# A nanobody against a Pirellulaceae thioredoxin

Our target was a thioredoxin from Pirellulaceae, a member of a family of small redox proteins.

The target sequence: MVKKISESAFEREVLDADVPVLVDFYANWCAPCRKMTPMLDKLMSEAKGRYKVVKVDTETESELATQYRVTTLPTLIVFTRGRAGKPLVGVQDKLTLMMALGLV

The starting nanobody: EVQLVESGGGLVQPGGSLRLSCTASGMTISNKPTGWYRQAPGNQRELAATIYPDGGIKYADSVKGRFTISRDKNTVYLQMNSLKPEDTAVYYCHLYPQVSDAIIKIYWGQGTQVTVSS

Modelled complex:
Amino acid sequence: MVKKISESAFEREVLDADVPVLVDFYANWCAPCRKMTPMLDKLMSEAKGRYKVVKVDTETESELATQYRVTTLPTLIVFTRGRAGKPLVGVQDKLTLMMALGLV
Amino acid sequence: EVQLVESGGGLVQPGGSLRLSCTASGMTISNKPTGWYRQAPGNQRELAATIYPDGGIKYADSVKGRFTISRDKNTVYLQMNSLKPEDTAVYYCHLYPQVSDAIIKIYWGQGTQVTVSS
């Protein structure tokens, strides 16, 4: 299951990570977000240390969402060496996320 | 374009009451998650209350029993009773319309100031 992180853990878990980190900005009630849950869980299980997958609940971490200008749900951002990549707006397929992570 | 307009903020003494309103232009509130966040000076924004389309309600622990969220078709309300100085903040309403099968948008109001001071 993809780990939920708070703003207090974001620097350590995302910005300071030695591998790319896919961050899923979501909310529990967001039906489009839930469509991706099985695929994101599988992508995480296949990582083998090459990347991380984490999620941020925008209802509780609203300031973090604002900081990265998240105005839609879901929004996914791959962080590489602490730098945010292009936001991926809306439901994504696995291939698109693998490309953003640099795997294909 | 959707706009959220808050009203009802102001200055009250401790123990007093205020009723906040937030009206959405061009959009129905009652079938979308909606509610209120607040931000005190120097603090992070925090959820105060949310009401969901199925009628479910979530309150922050700090306001349970004192605040009551409700709504009609186009307006969400926050009845704030037994106000305390620590309730002083800018209160923002929010709305989350689903605009496609794949996307929910996030809308925020401009905020209304609530000050609880003797």
């Amino acid at each position: 299951m993809v780990k939920k992180i708070s703003e207090s853990a974001f620097e350590r878990e995302v910005l300071d990570a030695d591998v790319p980190v896919l961050v899923d900005f979501y909310a529990n009630w967001c039906a489009p977000c839930r469509k991706m849950t099985p695929m994101l869980d599988k992508l995480m299980s296949e990582a083998k240390g090459r990347y991380k997958v984490v999620k941020v609940d925008t209802e509780t971490e609203s300031e973090l969402a604002t900081q990265y200008r998240v105005t839609t749900l879901p929004t996914l951002i791959v962080f590489t060496r602490g730098r945010a990549g292009k936001p991926l707006v809306g439901v994504q397929d696995k291939l698109t996320l693998m490309m953003a992570l640099g795997l294909v | 374009e959707v706009q959220l307009v808050e009203s009802g903020g102001g200055l009250v003494q401790p123990g007093g009451s205020l009723r906040l309103s937030c009206t959405a232009s061009g959009m129905t509130i009652s079938n979308k998650p909606t509610g209120w966040y607040r931000q005190a000076p120097g603090n992070q924004r925090e959820l105060a209350a949310t009401i969901y389309p199925d009628g479910g309600i979530k309150y922050a622990d700090s306001v349970k029993g004192r605040f009551t969220i409700s709504r009609d078709k186009n307006t969400v309300y926050l009845q704030m009773n037994s106000l305390k100085p620590e309730d002083t903040a800018v209160y923002y309403c929010h709305l989350y319309p689903q605009v496609s099968d794949a996307i929910i948008k996030i809308y925020w109001g401009q905020g209304t100031q609530v000050t609880v001071s003797s």

Residues are numbered sequentially along each chain, without an antibody numbering scheme. The site took in the target's loops around Trp29, Glu59, Val70 to Pro74 and Val89 to Val91, along with helical residues such as Pro32, Lys35 and Ser62.

Every structure and binding outcome here was a prediction, with no experiment behind it. A script made each mutant from the best design so far, which I will call the incumbent.

## p.Gln98Val

For the p.Gln98Val mutant, the interface was predicted to bind far worse. In the binder's CDR3, glutamine had rested against the target's Pro32, while the shorter valine found no steady partner. The salt bridge from binder Lys58 to target Glu59 also went, as did binder Ile106's contact with target Thr72. Reach probably mattered here.

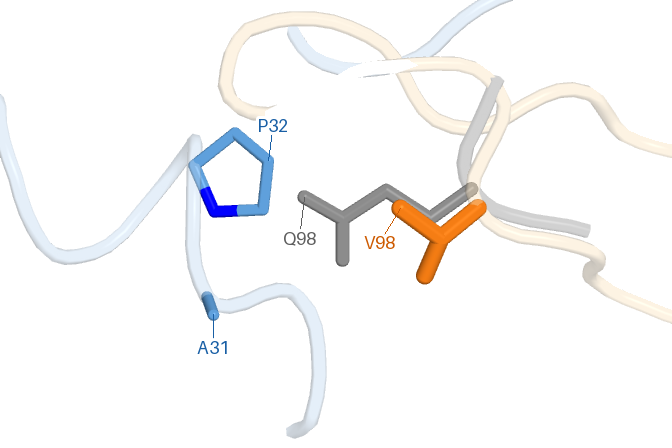
Here is p.Gln98Val beside target Ala31 and Pro32, with the old side chain gray, the new one orange and the target's residues blue. The close-ups each come from a single predicted structure, whose polar contacts are dashed; the text follows the consensus of the predictions, so the two can differ.

## p.Ile106Gln

In the model, p.Ile106Gln seemed to diminish affinity sharply. This CDR3 isoleucine had lain along the target's Val70 to Leu73, with a backbone hydrogen bond to Thr71. The mutant had no reliable docking, perhaps because a polar amide suited that partly greasy surface poorly.

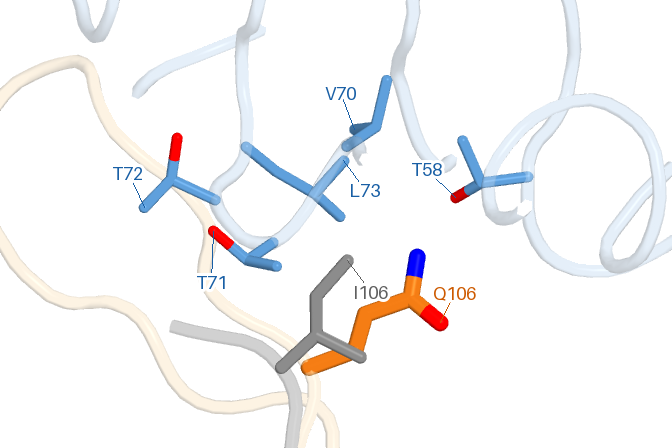
Laid onto the incumbent's pose, p.Ile106Gln is shown with target Thr58 and Val70 to Leu73.

## p.Ile104Leu

The p.Ile104Leu mutation left the binder's predicted hold much looser than the incumbent's. Isoleucine, again in CDR3, had touched target Trp29, Cys30 and Pro32 and paired its backbone with Leu73. Leucine kept that bond but packed against Cys30 and Leu73 instead. Binder Arg45 gained a backbone-involving hydrogen bond to target Ser62, and binder Ile106 lost target Thr72. Isoleucine branches at its beta carbon, which favors an extended backbone, and leucine may have supported the pairing less well.

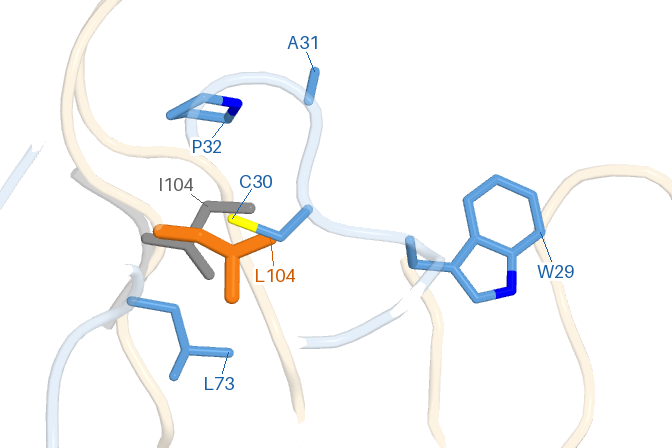
This is p.Ile104Leu among target Trp29 to Pro32 and Leu73.

## p.Ile106Val

With p.Ile106Val on the binder, computed binding was far down against the incumbent. Valine kept the branching and hydrophobicity, yet no trustworthy pose emerged. It may simply have been too short to cover the target's Val70 to Leu73.

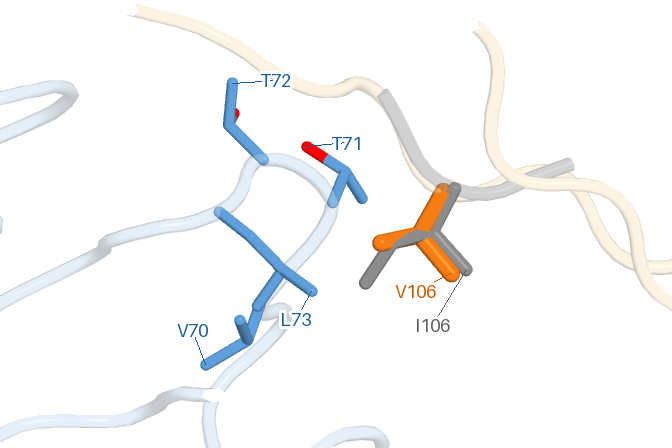
Here p.Ile106Val faces target Val70 to Leu73.

## p.Ile103Asn

The p.Ile103Asn mutant was expected to bind far worse. This CDR3 isoleucine had touched target Thr72 and Val89, and asparagine kept only Thr72. Binder Lys58 and Ile106 again lost target Glu59 and Thr72, respectively. A polar side chain may have seated the loop less well.

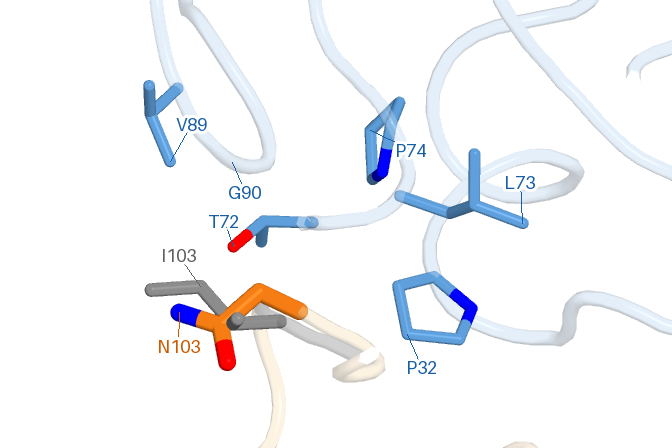
We see p.Ile103Asn with target Pro32, Thr72 to Pro74, Val89 and Gly90.

## p.Asp101Gly and p.Lys105Arg

Together, p.Asp101Gly and p.Lys105Arg seemed to cut predicted affinity steeply. In CDR3, Asp101 had hydrogen-bonded through its backbone to target Lys35, while Lys105 only grazed target Thr71 and Thr72. The mutant could not be placed with confidence. Glycine may have made the loop too flexible, but neither mutation was tried alone.

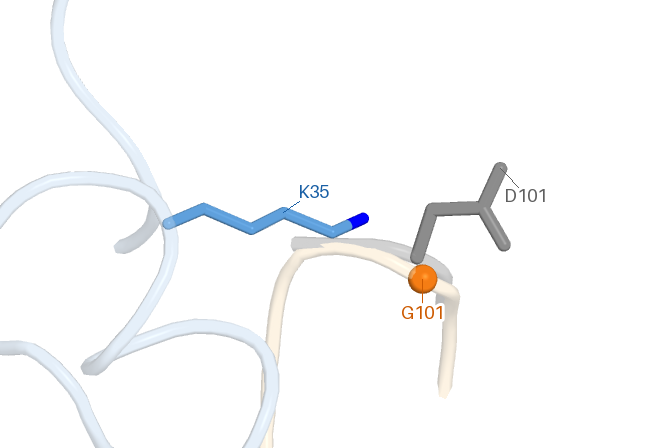
This view shows p.Asp101Gly near target Lys35.

## p.Ala102Trp and p.Ile104Trp

The pair p.Ala102Trp and p.Ile104Trp left the modelled grip much looser. Binder Ala102 had packed against target Val91, and the two original residues had paired backbones with target Val91 and Leu73, respectively. No dependable pose remained. Such bulky rings plausibly crowded these close approaches, though we could not apportion the blame.

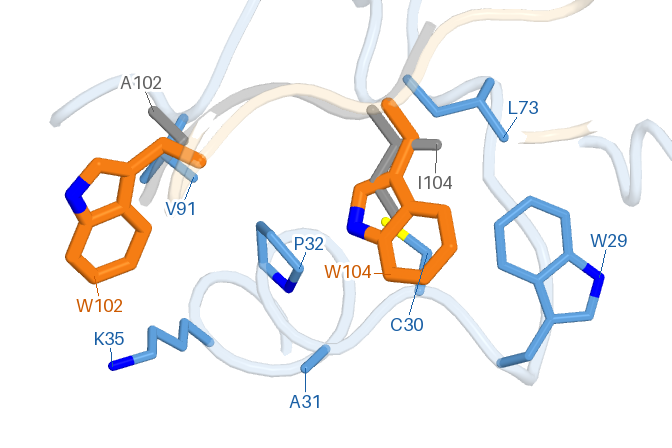
Here p.Ala102Trp and p.Ile104Trp appear with target Trp29 to Pro32, Lys35, Leu73 and Val91.

## p.Ala102Asp

With p.Ala102Asp, predicted binding was up, and this mutant became the incumbent. Aspartate kept alanine's packing and backbone bond with target Val91 and added a salt bridge to target Lys35. Over in the framework, binder Arg45 gained hydrogen bonds to target Ser62 and Thr66. A negative charge near that lysine plausibly helped, although the distant gains may also have contributed.

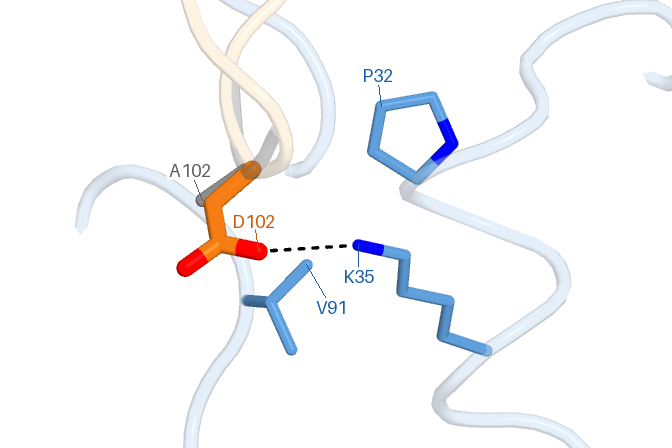
This is p.Ala102Asp beside target Pro32, Lys35 and Val91.

## p.Ile106Leu

For the p.Ile106Leu mutant, the computed interface bound worse. Leucine reproduced isoleucine's contacts with target Val70 to Leu73, backbone bond included, but binder Arg45 lost its bonds to target Ser62 and Thr66. The local contacts did not explain the drop; the altered shape may have nudged the whole binder.

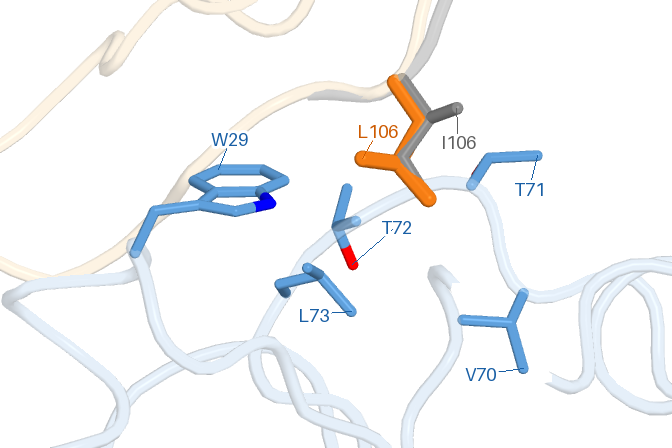
We see p.Ile106Leu with target Trp29 and Val70 to Leu73.

## p.Tyr96Gly

The p.Tyr96Gly mutation seemed to diminish modelled affinity greatly. This CDR3 tyrosine had leaned on the target's Trp29, and with glycine the docking became uncertain. Removing the ring probably cost both aromatic packing and support for the loop.

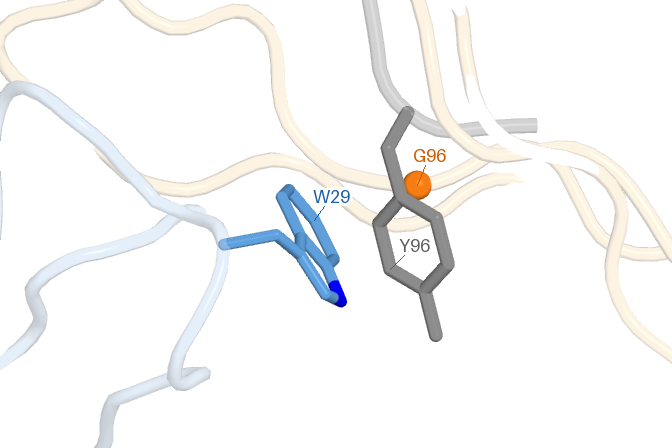
Overlaid on the incumbent's pose, p.Tyr96Gly is shown beside target Trp29.

## p.Ile104Arg

The p.Ile104Arg mutation left the expected hold far looser, with no convincing pose. Arginine put a long, charged side chain where isoleucine had nestled among target Trp29, Cys30 and Pro32. That nonpolar spot likely could not accommodate it.

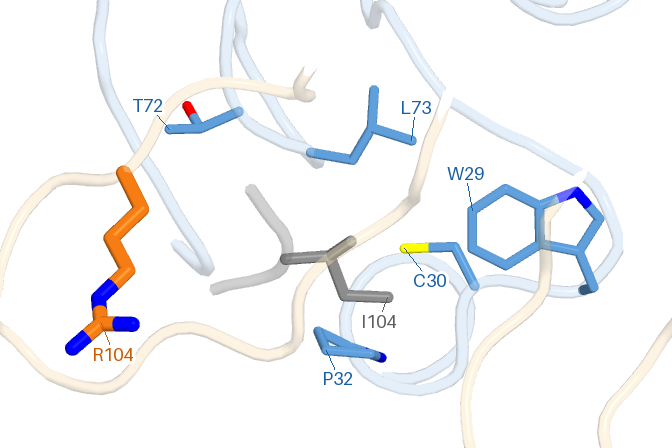
Placed on the incumbent's pose, p.Ile104Arg appears with target Trp29, Cys30, Pro32, Thr72 and Leu73.

## p.Asp102Glu

With p.Asp102Glu, computed binding was essentially flat, and the incumbent stayed. Glutamate kept both kinds of contact with target Val91 but lost the salt bridge to target Lys35. So the bridge itself looked dispensable, and perhaps a negative charge nearby was enough.

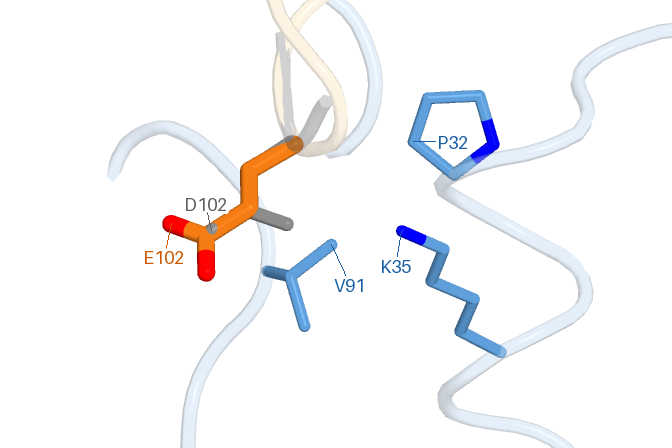
Here p.Asp102Glu sits by target Pro32, Lys35 and Val91.

## p.Asn31Asp and p.Pro33Val

The mutant carrying p.Asn31Asp and p.Pro33Val was predicted to bind better, and both CDR1 mutations were carried forward. Binder position 31 had no stable target contact before or after, and valine met target Trp29 as proline had. Framework Leu47 newly touched target Glu59. The binder may have settled differently, but neither mutation could be credited separately.

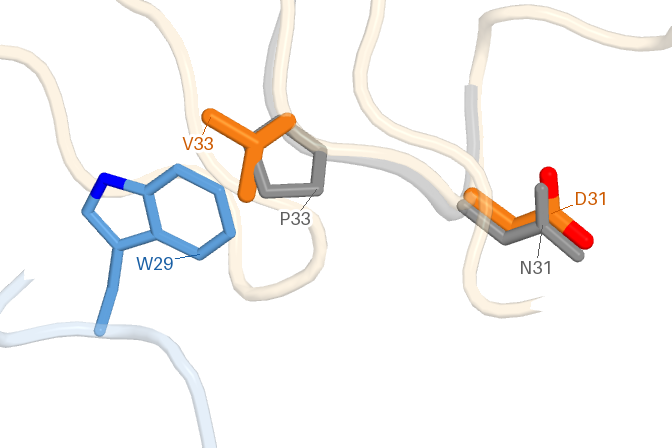
This view shows p.Asn31Asp and p.Pro33Val with target Trp29.

## p.Ile106Lys

In the prediction, p.Ile106Lys seemed to weaken affinity severely. Lysine brought a flexible, charged chain to isoleucine's place along target Val70 to Leu73, and no credible pose resulted. Like glutamine, it was probably too polar there.

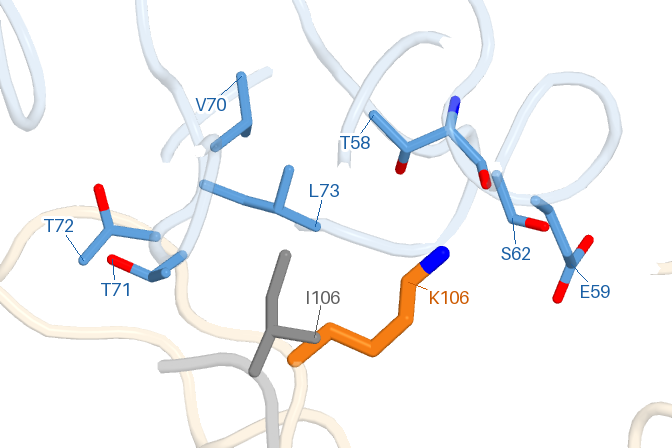
Superposed on the incumbent's pose, p.Ile106Lys is shown with target Thr58, Glu59, Ser62 and Val70 to Leu73.

## p.Thr50Phe

The p.Thr50Phe mutation left the modelled hold tighter, giving a new incumbent. In CDR2, threonine had only brushed the target's Glu59, whereas phenylalanine packed against it, although binder Tyr96 lost a contact with target Leu73. Glutamate has a nonpolar stem, and the larger ring probably filled space alongside it.

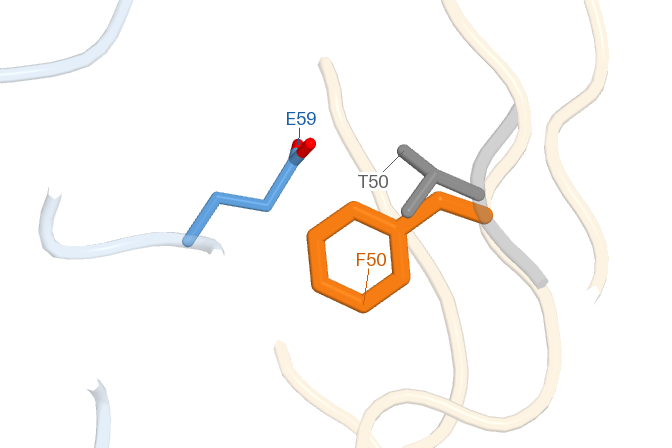
Here is p.Thr50Phe against target Glu59.

## p.Ile104Thr

With p.Ile104Thr, predicted binding was about level, so the incumbent kept its isoleucine. Threonine retained the backbone bond to target Leu73 but gave up the packing on Trp29, Cys30 and Pro32, and binder Ile106 lost target Thr72. Unlike leucine, tryptophan and arginine, threonine is beta-branched. That shape may have mattered more than the packing, though those mutants were made on earlier incumbents.

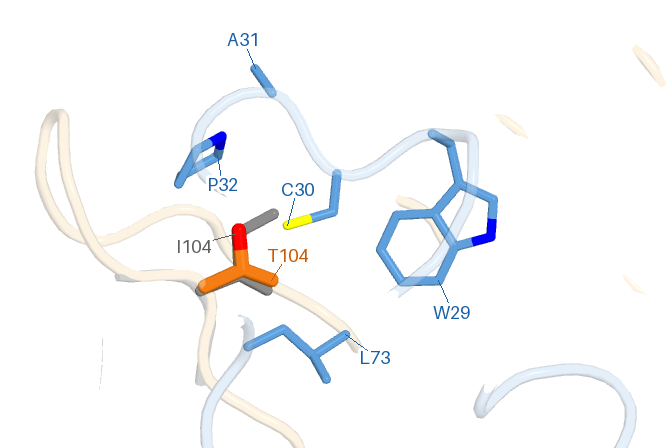
We see p.Ile104Thr among target Trp29 to Pro32 and Leu73.

## p.Tyr52Thr

For the p.Tyr52Thr mutant, the interface was computed to bind far worse. This CDR2 tyrosine had both packed against target Trp29 and hydrogen-bonded to target Glu59. Threonine did neither, presumably because its hydroxyl lacked the reach and it had no ring to offer. Binder Arg45 also lost a bond to target Ser62.

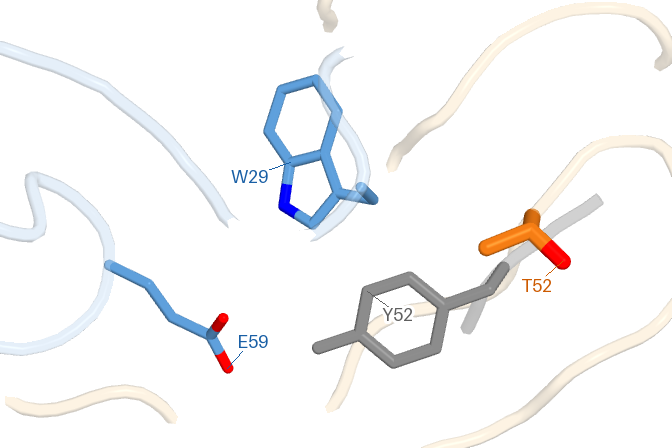
This is p.Tyr52Thr with target Trp29 and Glu59.

## p.Val33Ser and p.Ile103Phe

Combined, p.Val33Ser and p.Ile103Phe seemed to diminish predicted affinity markedly. Serine still touched target Trp29, and phenylalanine still touched target Thr72. Elsewhere, binder Phe50 traded target Glu59 for Trp29, while binder Arg45 lost a bond to target Ser62 and binder Ile106 lost target Thr72. That suggested a shifted interface, which we could not pin on either mutation.

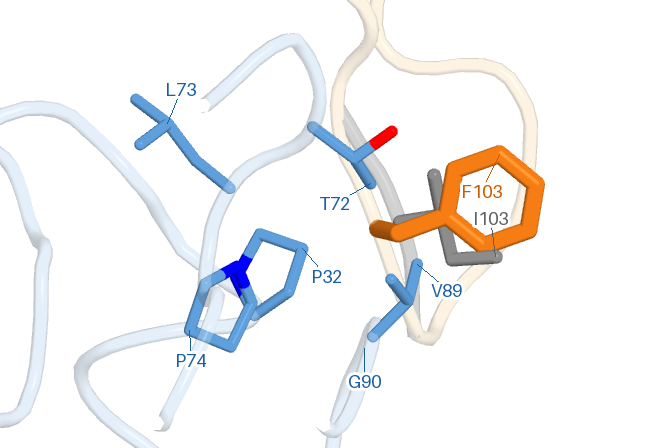
Here p.Ile103Phe appears with target Pro32, Thr72 to Pro74, Val89 and Gly90.

## What this target wants

The best design carried p.Asn31Asp, p.Pro33Val, p.Thr50Phe and p.Ala102Asp. It was predicted to bind far better than the starting nanobody, with a confidently modelled interface.

Its sequence: EVQLVESGGGLVQPGGSLRLSCTASGMTISDKVTGWYRQAPGNQRELAAFIYPDGGIKYADSVKGRFTISRDKNTVYLQMNSLKPEDTAVYYCHLYPQVSDDIIKIYWGQGTQVTVSS

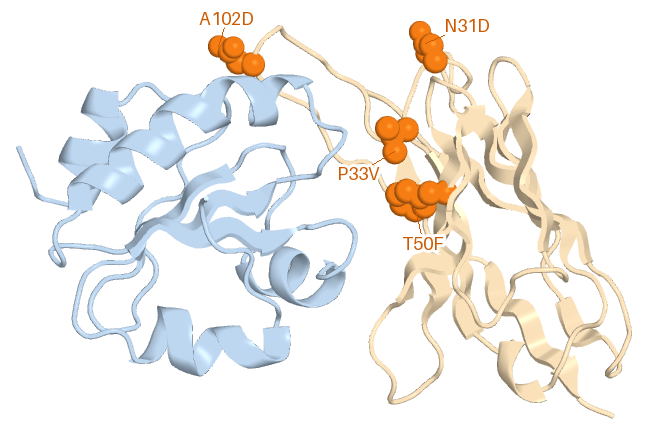
The whole final complex is shown with the target pale blue, the binder pale orange and the side chains that differ from the start as orange spheres.

So what should we take away? The predictions favored a CDR3 whose backbone paired with target Thr71, Leu73 and Val91. On the binder, that went with isoleucine at 106, a compact beta-branched residue at 104 and an acidic residue at 102, near target Lys35. They also favored keeping Gln98 and Ile103.

Around target Trp29 and Glu59, they favored aromatic rings at binder positions 50, 52 and 96, with Asp31 and Val33 supported only as a pair. The binder's Lys58 paired with target Glu59, and its framework residues Tyr37, Gln39, Gln44, Arg45 and Leu47 completed the interface, though none of these was mutated.

The predictions argued against polar or shorter side chains at binder position 106, long or bulky ones at 104, and removing the rings at 52 and 96. Even swapping isoleucine for leucine at 104 or 106 cost predicted binding, so this target appeared to need the right shape as well as the right chemistry.